# Editing a minibinder against AhpD, candidate by candidate

The starting design was a helical minibinder of 85 residues, modelled with its first and third helices lying against the bacterial alkyl hydroperoxide reductase AhpD. All structures and binding outcomes described here were predicted by computer, and none was measured.

Target sequence: MATVKLVDENTPDPRVRAIFEDIKATKKIDRVPNIWRALATNPEHLELCWTRLKAIMRPGKIDLLTKEIIALAVSVTNGCTYCINSHTAAVKKLGLDNEALGEVLAVVGLYNQMNRLADAYQVEPDVRPEP

Starting binder sequence: NFPGAEALIDELWDFNMDPDIDIPSGIAIAEQFVARFDGYIARANRLLRESSDPADREYYESERFGFKSNRNALRYYIRNAKKQQ

Co-folded model of the target and the binder:
Amino acid sequence: MATVKLVDENTPDPRVRAIFEDIKATKKIDRVPNIWRALATNPEHLELCWTRLKAIMRPGKIDLLTKEIIALAVSVTNGCTYCINSHTAAVKKLGLDNEALGEVLAVVGLYNQMNRLADAYQVEPDVRPEP
Amino acid sequence: NFPGAEALIDELWDFNMDPDIDIPSGIAIAEQFVARFDGYIARANRLLRESSDPADREYYESERFGFKSNRNALRYYIRNAKKQQ
Repeated sequence: MATVKLVDENTPDPRVRAIFEDIKATKKIDRVPNIWRALATNPEHLELCWTRLKAIMRPGKIDLLTKEIIALAVSVTNGCTYCINSHTAAVKKLGLDNEALGEVLAVVGLYNQMNRLADAYQVEPDVRPEP
Repeated sequence: NFPGAEALIDELWDFNMDPDIDIPSGIAIAEQFVARFDGYIARANRLLRESSDPADREYYESERFGFKSNRNALRYYIRNAKKQQ
């Protein structure tokens, strides 16, 4: 159960309603996702989060599939079930098949392990980017 | 520089977010996007051949990288969508 009462997607608050309609229009969905309804308990914060998401996730030098794979990797590492489901759906919609998804998750698992090992041994960096 | 590139990106995002496109239509639309990105890559290549200014060249190379990145993702989408036909 959510820790806040989710704002009704048909809220009379005109600022929140406009943002909810923009979310649905941008994502091409007919329901406002739960995370946005939770964020709407603070309308200023909702607007900042939505504006930032659009600016960052718009395809740019990095394509949207790659951005969603990065988001999935962060979600798996942090154990966010909500985010894992959202980003898995997104990468599949963008064309990632099950074999490729398995490869992504294998990389995530490997480097979570390697990160733990490097920190456990407190190894000093000895491979650096060139200036 | 690259007239129409921002509109292309907006259209691409709109396509990426559309849940209702059937597979044959999705392939056809993605192929059109590939052709448009190929056009911008060719334009970037021309600008690089014609420019000696280091700042301009850095800008053209950076834009070309982004066009290639997006085109390659579309090619991957097309390849996998064709397997489902």

On binder helix 1, E6, I9, D10, L12 and W13 gathered around target loop residues R58 and P59. Further along, binder N16 rested on target L64 and L94, while binder D14, M17, D18 and P19 met target K28. On helix 3, binder S62, F65, S69, N70 and A73 followed the target loop from G60 to D63. Binder Y76 lay against target L65 and L96, and binder N80 hydrogen-bonded to the backbone of target G95. This design served as the first running best.

## 1. Candidate M17R

M17R, at the end of helix 1, left predicted affinity essentially unchanged. Methionine had lain against target K27 and K28, whereas arginine leaned on target T26 and hydrogen-bonded to its backbone. The backbone hydrogen bond with target K93 remained. Binder D14 and D18 gained polar contacts with target K28, while binder W13 lost its contact with target T26. The gains and losses may have cancelled, and the edit was not kept.

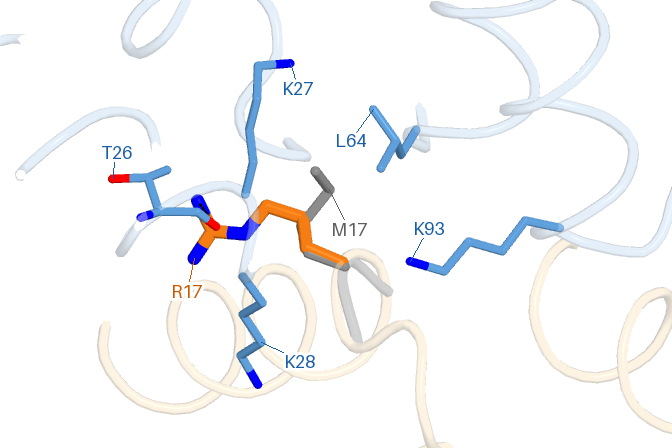
Binder edit M17R, with the old side chain in gray, the new one in orange, and target T26, K27, K28, L64 and K93 in blue. Throughout, dashed lines are the polar contacts of just the one model drawn; the text goes by what most predictions agree on, which may be fewer bonds.

## 2. Candidate M17Q

M17Q was predicted to strengthen binding. Glutamine preserved methionine's packing against target K27 and K28 and the backbone hydrogen bond with target K93, and binder D14 added a backbone hydrogen bond with target K28. Glutamine has about the reach of methionine but ends in a neutral amide, which may better suit a patch of lysines with nonpolar stems and charged tips. This candidate became the running best.

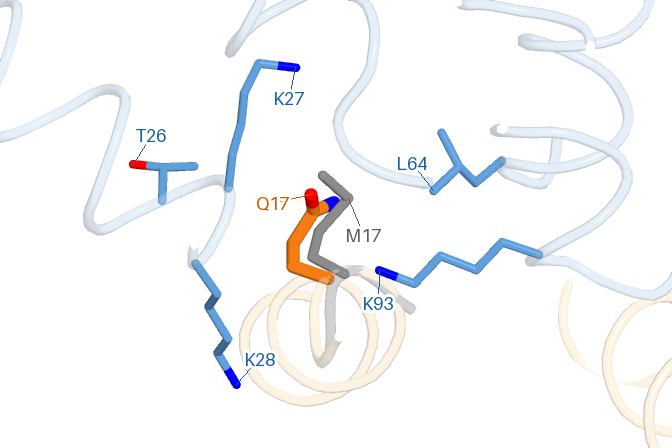
Binder edit M17Q beside target T26, K27, K28, L64 and K93.

## 3. Candidate P54A

With P54A in helix 3, predicted affinity stayed about level. Neither proline nor alanine made a lasting contact with the target. Alanine generally favors a helix more than proline does, but no benefit was apparent here, and the running best retained P54.

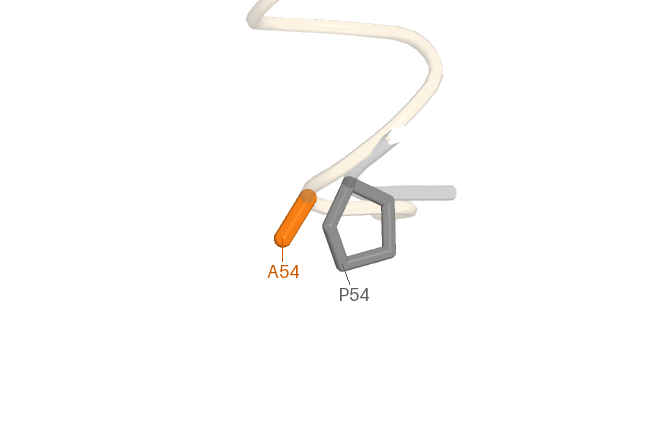
Binder edit P54A, with no target residue near enough to be drawn.

## 4. Candidate I9V+S69V

Predicted affinity decreased sharply with I9V+S69V, which edited helices 1 and 3. Binder I9 had rested on target R58 and P59, and binder S69 had hydrogen-bonded to target K61 and D63. The candidate could not be placed reliably on the target, so its new contacts were unknown. Valine is shorter than isoleucine and lacks serine's hydroxyl, so either edit could have been costly. Both were discarded.

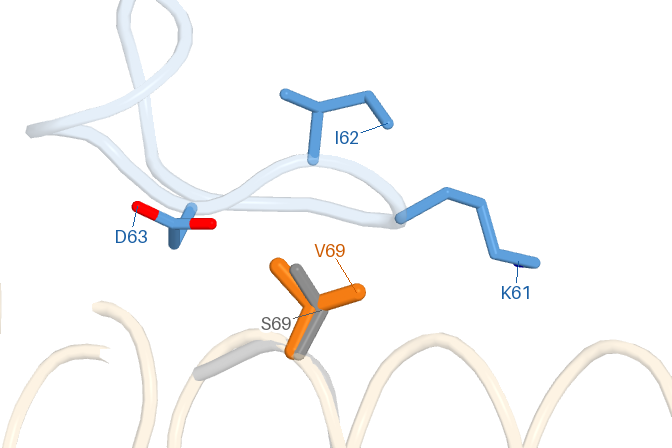
Binder edit S69V, overlaid on the earlier design's pose, near target K61, I62 and D63.

## 5. Candidate I21M+S25A+R43L

I21M+S25A+R43L increased predicted affinity. Binder position 21 sat in the loop after helix 1, and positions 25 and 43 in helix 2. None held a steady contact with the target before or after. The interface even shed some interactions, including the backbone hydrogen bond between binder Q17 and target K93, so the contacts did not explain the gain. All three edits passed into the running best.

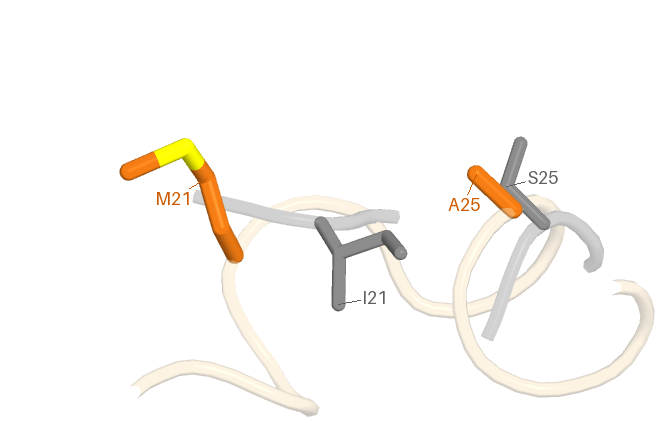
Binder edits I21M and S25A, with no target residue close enough to appear.

## 6. Candidate L12Y

L12Y, in helix 1, was predicted to weaken binding greatly. Tyrosine sat against target P59 just as leucine had, but the neighboring binder W13 exchanged its contacts with target T26 and L64 for packing on target K54. Binder S69 regained a hydrogen bond to the backbone of target D63. The larger ring may have disturbed how the tryptophan was seated. The running best kept L12.

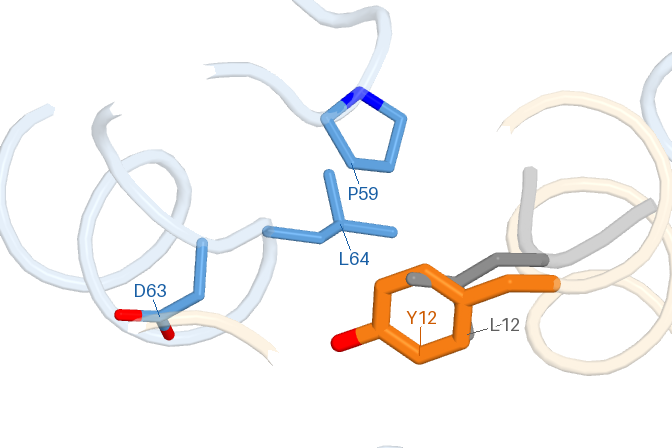
Binder edit L12Y next to target P59, D63 and L64.

## 7. Candidate Q17Y+E63Q+N80T

A large decrease in predicted affinity followed Q17Y+E63Q+N80T. Binder Q17 had lain along target T26, K27 and K28, but tyrosine only grazed target K93. In helix 3, E63Q removed a negative charge and with it a salt bridge to target K61, while binder T80 preserved the hydrogen bond to the backbone of target G95. Binder W13 also came away from target M57 and L64. The first two edits looked the likelier causes, though neither was tested alone, and the candidate was dropped.

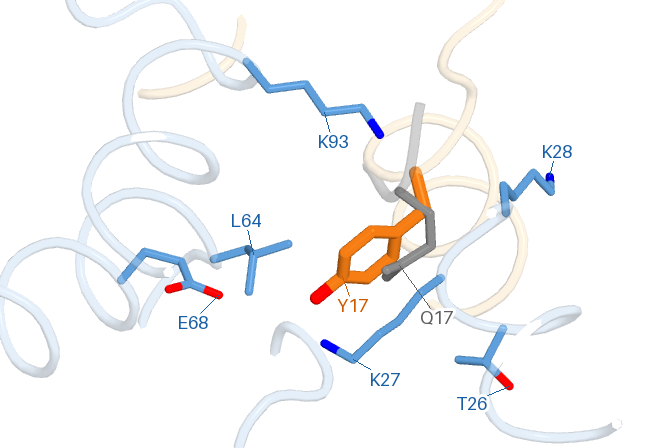
Binder edit Q17Y among target T26, K27, K28, L64, E68 and K93.

## 8. Candidate Q17M

Restoring the original residue with Q17M decreased predicted affinity. Methionine gave up glutamine's packing along target T26, K27 and K28 and made only a faint contact with target K93. This agreed with candidate 2 in suggesting that the amide fitted this polar patch better than a nonpolar side chain of similar length. Q17 stayed.

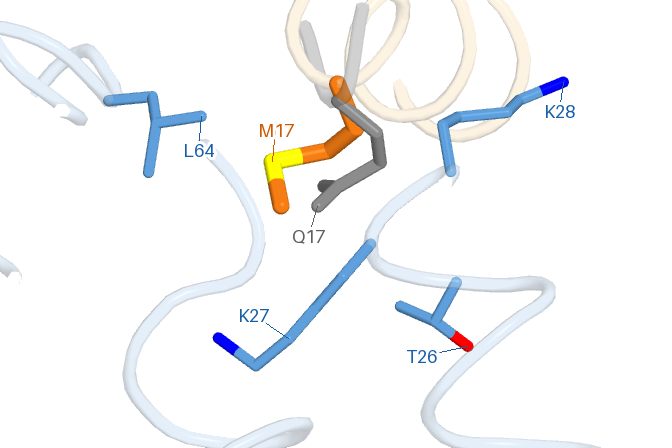
Binder edit Q17M near target T26, K27, K28 and L64.

## 9. Candidate I29T+Y77F

Together, I29T+Y77F were predicted to strengthen binding. Binder position 29, in helix 2, had no steady target contact with either residue. In helix 3, Y77 had merely brushed target K93, L94 and G95, whereas F77 settled against target L94. Binder N16 and D18 gained backbone hydrogen bonds with target K93, and binder M21 packed against that lysine. Removing the hydroxyl plausibly let the ring sit closer to the nonpolar leucine, although a contribution from I29T could not be excluded. Both edits joined the running best.

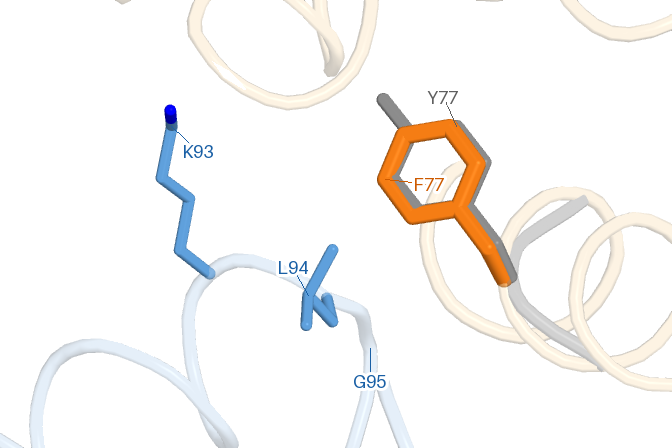
Binder edit Y77F beside target K93, L94 and G95.

## 10. Candidate Q17H+G66Y+S69K

Predicted affinity decreased steeply with Q17H+G66Y+S69K. Histidine maintained the packing along target T26 to K28 and hydrogen-bonded to the T26 backbone, but the bond with target K93 disappeared. In helix 3, the new Y66 lay against target K61, while binder F65 lost its contact there. Binder K69 hardly engaged the target, giving up serine's hydrogen bond to the target K61 backbone. The added bulk may have crowded this loop, but the effects could not be separated. No edit was kept.

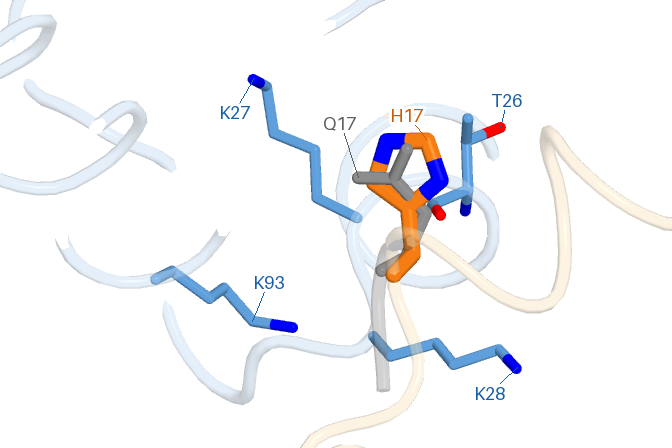
Binder edit Q17H with target T26, K27, K28 and K93.

## 11. Candidate S62E+Y76R

S62E+Y76R, both in helix 3, were predicted to weaken binding substantially. Binder E62 turned a hydrogen bond with target K61 into a salt bridge. Binder R76 still touched target L65 but lost tyrosine's contacts with target G95 and L96. Elsewhere, binder N16 and D18 lost their backbone hydrogen bonds with target K93. Putting a charge on the leucine patch may have cost more than the new salt bridge returned, and the running best stood.

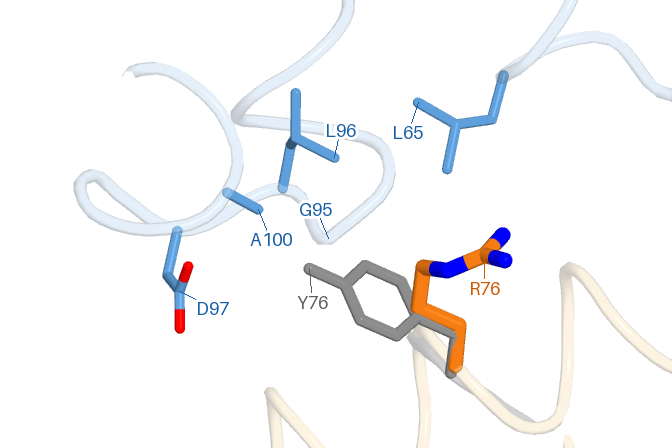
Binder edit Y76R near target L65, G95, L96, D97 and A100.

## 12. Candidate E6Y

The single edit E6Y, early in helix 1, greatly decreased predicted affinity. Glutamate had held target R58 through a salt bridge and a backbone hydrogen bond. With tyrosine, no dependable binding arrangement emerged, so new contacts could not be read. Losing the negative charge beside the arginine was a plausible cause, as was the ring's bulk. E6 was retained.

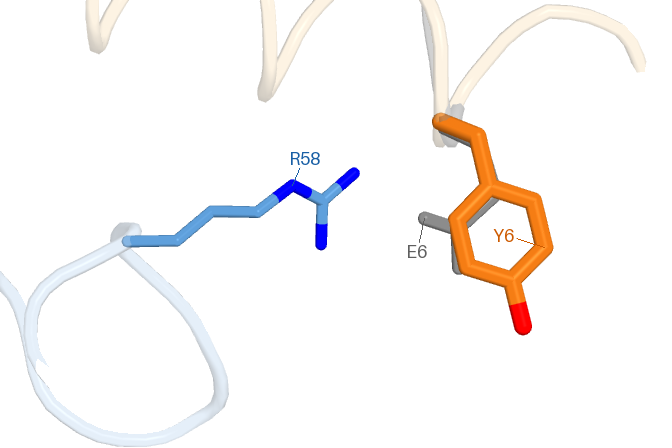
Binder edit E6Y, superimposed on the earlier design's pose, beside target R58.

## 13. Candidate Q17R

Binding was predicted to weaken severely with Q17R. Arginine formed a salt bridge with target E68 and still touched target K27, but it gave up glutamine's contacts with target T26, K28 and K93. Along helix 1, binder E6 and I9 lost interactions with target R58, and binder D14 lost its salt bridge to target K28. Reaching the new partner may have shifted the helix. In candidate 1, arginine had adopted different contacts and had only matched methionine. The running best kept glutamine.

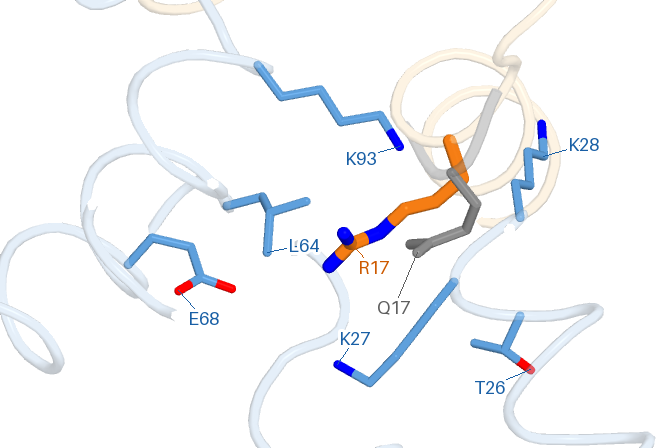
Binder edit Q17R among target T26, K27, K28, L64, E68 and K93.

## 14. Candidate Q17M+D38E+F77Y

Q17M+D38E+F77Y brought a large decrease in predicted affinity. Methionine kept most of glutamine's contacts but no longer reached target K28, and binder Y77 only skimmed target L94, where phenylalanine had packed. Binder position 38, in helix 2, remained without a steady contact. Binder D14, N16 and D18 lost polar interactions with target K28 or K93. The result fitted the earlier evidence for Q17 and F77 without isolating either, and the candidate was set aside.

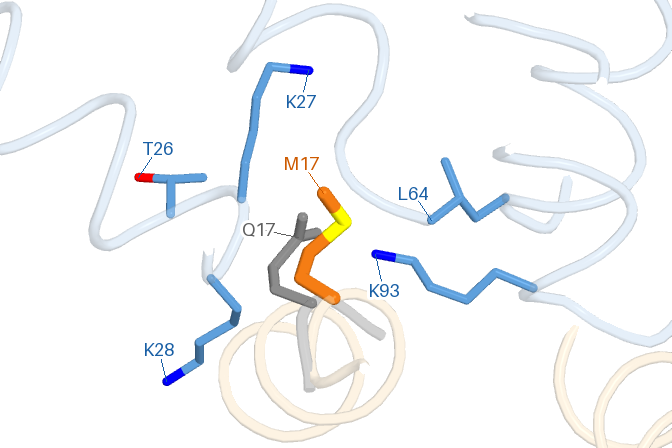
Binder edit Q17M alongside target T26, K27, K28, L64 and K93.

## 15. Candidate L12Y+Q17W+F65Y

L12Y+Q17W+F65Y was predicted to weaken binding. Binder Y12 touched target L64 as well as P59, binder W17 reproduced glutamine's contacts, and binder Y65 stayed against target K61. Binder W13 and S69 even gained interactions, so the contacts did not account for the decline. L12Y had been unfavorable alone, which made it a suspect here too. None of these edits was carried forward.

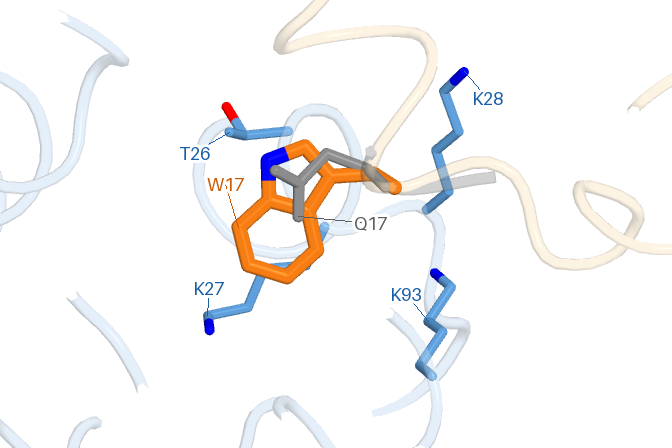
Binder edit Q17W next to target T26, K27, K28 and K93.

## 16. Candidate D10E+S69Q

With D10E+S69Q, predicted affinity decreased by a wide margin. Binder E10 preserved the salt bridge to target R58, but binder E6 lost its bonds to that arginine and binder I9 came off target P59. Binder Q69 made only glancing contacts in place of serine's hydrogen bond to the target K61 backbone. Both edits lengthened a side chain, and either may have upset a close fit. The running best was unchanged.

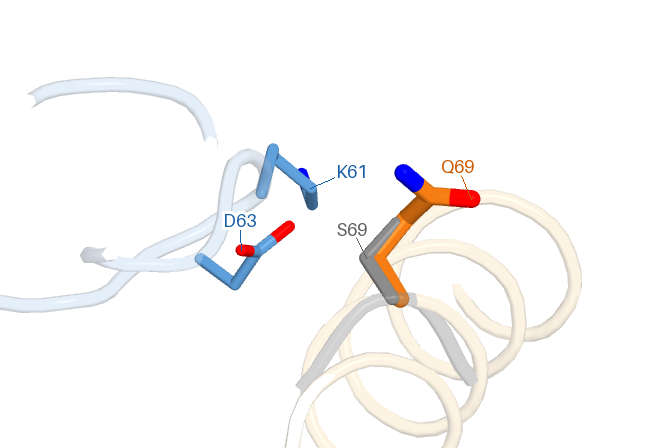
Binder edit S69Q beside target K61 and D63.

## 17. Candidate N70H

N70H, in helix 3, was predicted to weaken binding greatly. Histidine retained asparagine's hydrogen bond to the backbone of target G60 and its contact with target D63, and it added packing against target P59 and G60. However, the adjacent binder S69 lost its hydrogen bond to the target K61 backbone. The ring may have been too large to leave its neighbor undisturbed, and N70 remained.

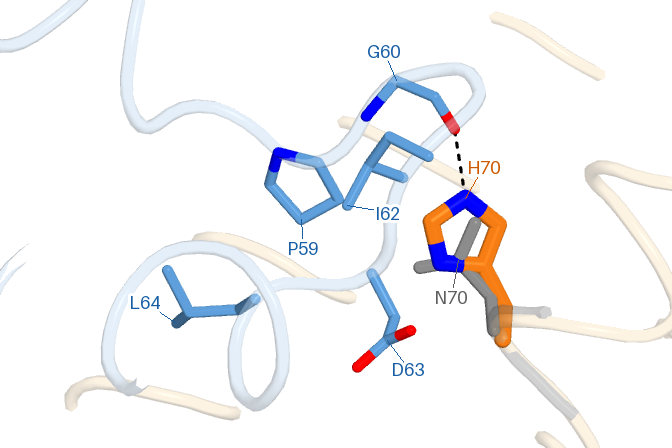
Binder edit N70H near target P59, G60, I62, D63 and L64.

## The final design and what the target wants

The best design overall was candidate 9, which carried M17Q+I21M+S25A+I29T+R43L+Y77F and was predicted to bind far more strongly than the starting design. Its interface was modelled with confidence.

Final binder sequence: NFPGAEALIDELWDFNQDPDMDIPAGIATAEQFVARFDGYIALANRLLRESSDPADREYYESERFGFKSNRNALRYFIRNAKKQQ

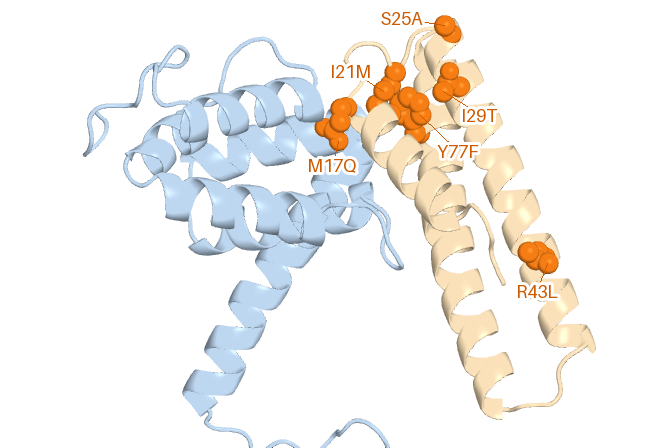
The whole final complex, with the target in pale blue, the binder in pale orange, and side chains that differ from the start as orange spheres.

On helix 1 and the loop after it, the predictions favored acidic side chains facing the target's basic ones: binder E6 and D10 at target R58, and binder D14 and D18 at target K28. Between them, binder I9, L12 and W13 supplied nonpolar packing around target P59. At binder position 17, a neutral amide of medium length was preferred. Glutamine outperformed methionine and arginine in direct comparisons, while aromatic residues there were tried only alongside other edits.

On helix 3, the predictions favored compact hydrogen-bonding residues, binder S69 and N70, against the backbone of target G60 and K61. Every candidate that replaced S69 fared much worse, although each carried another edit. The best design also placed aromatic rings on the target's leucines, with binder Y76 on target L65 and L96 and binder F77 on target L94.

The predictions argued against tyrosine at binder positions 6 and 12, histidine at 70 and, less certainly, a charge at 76. They also gave reason to distrust a new salt bridge or extra packing when it came at the expense of contacts that other binder residues already made.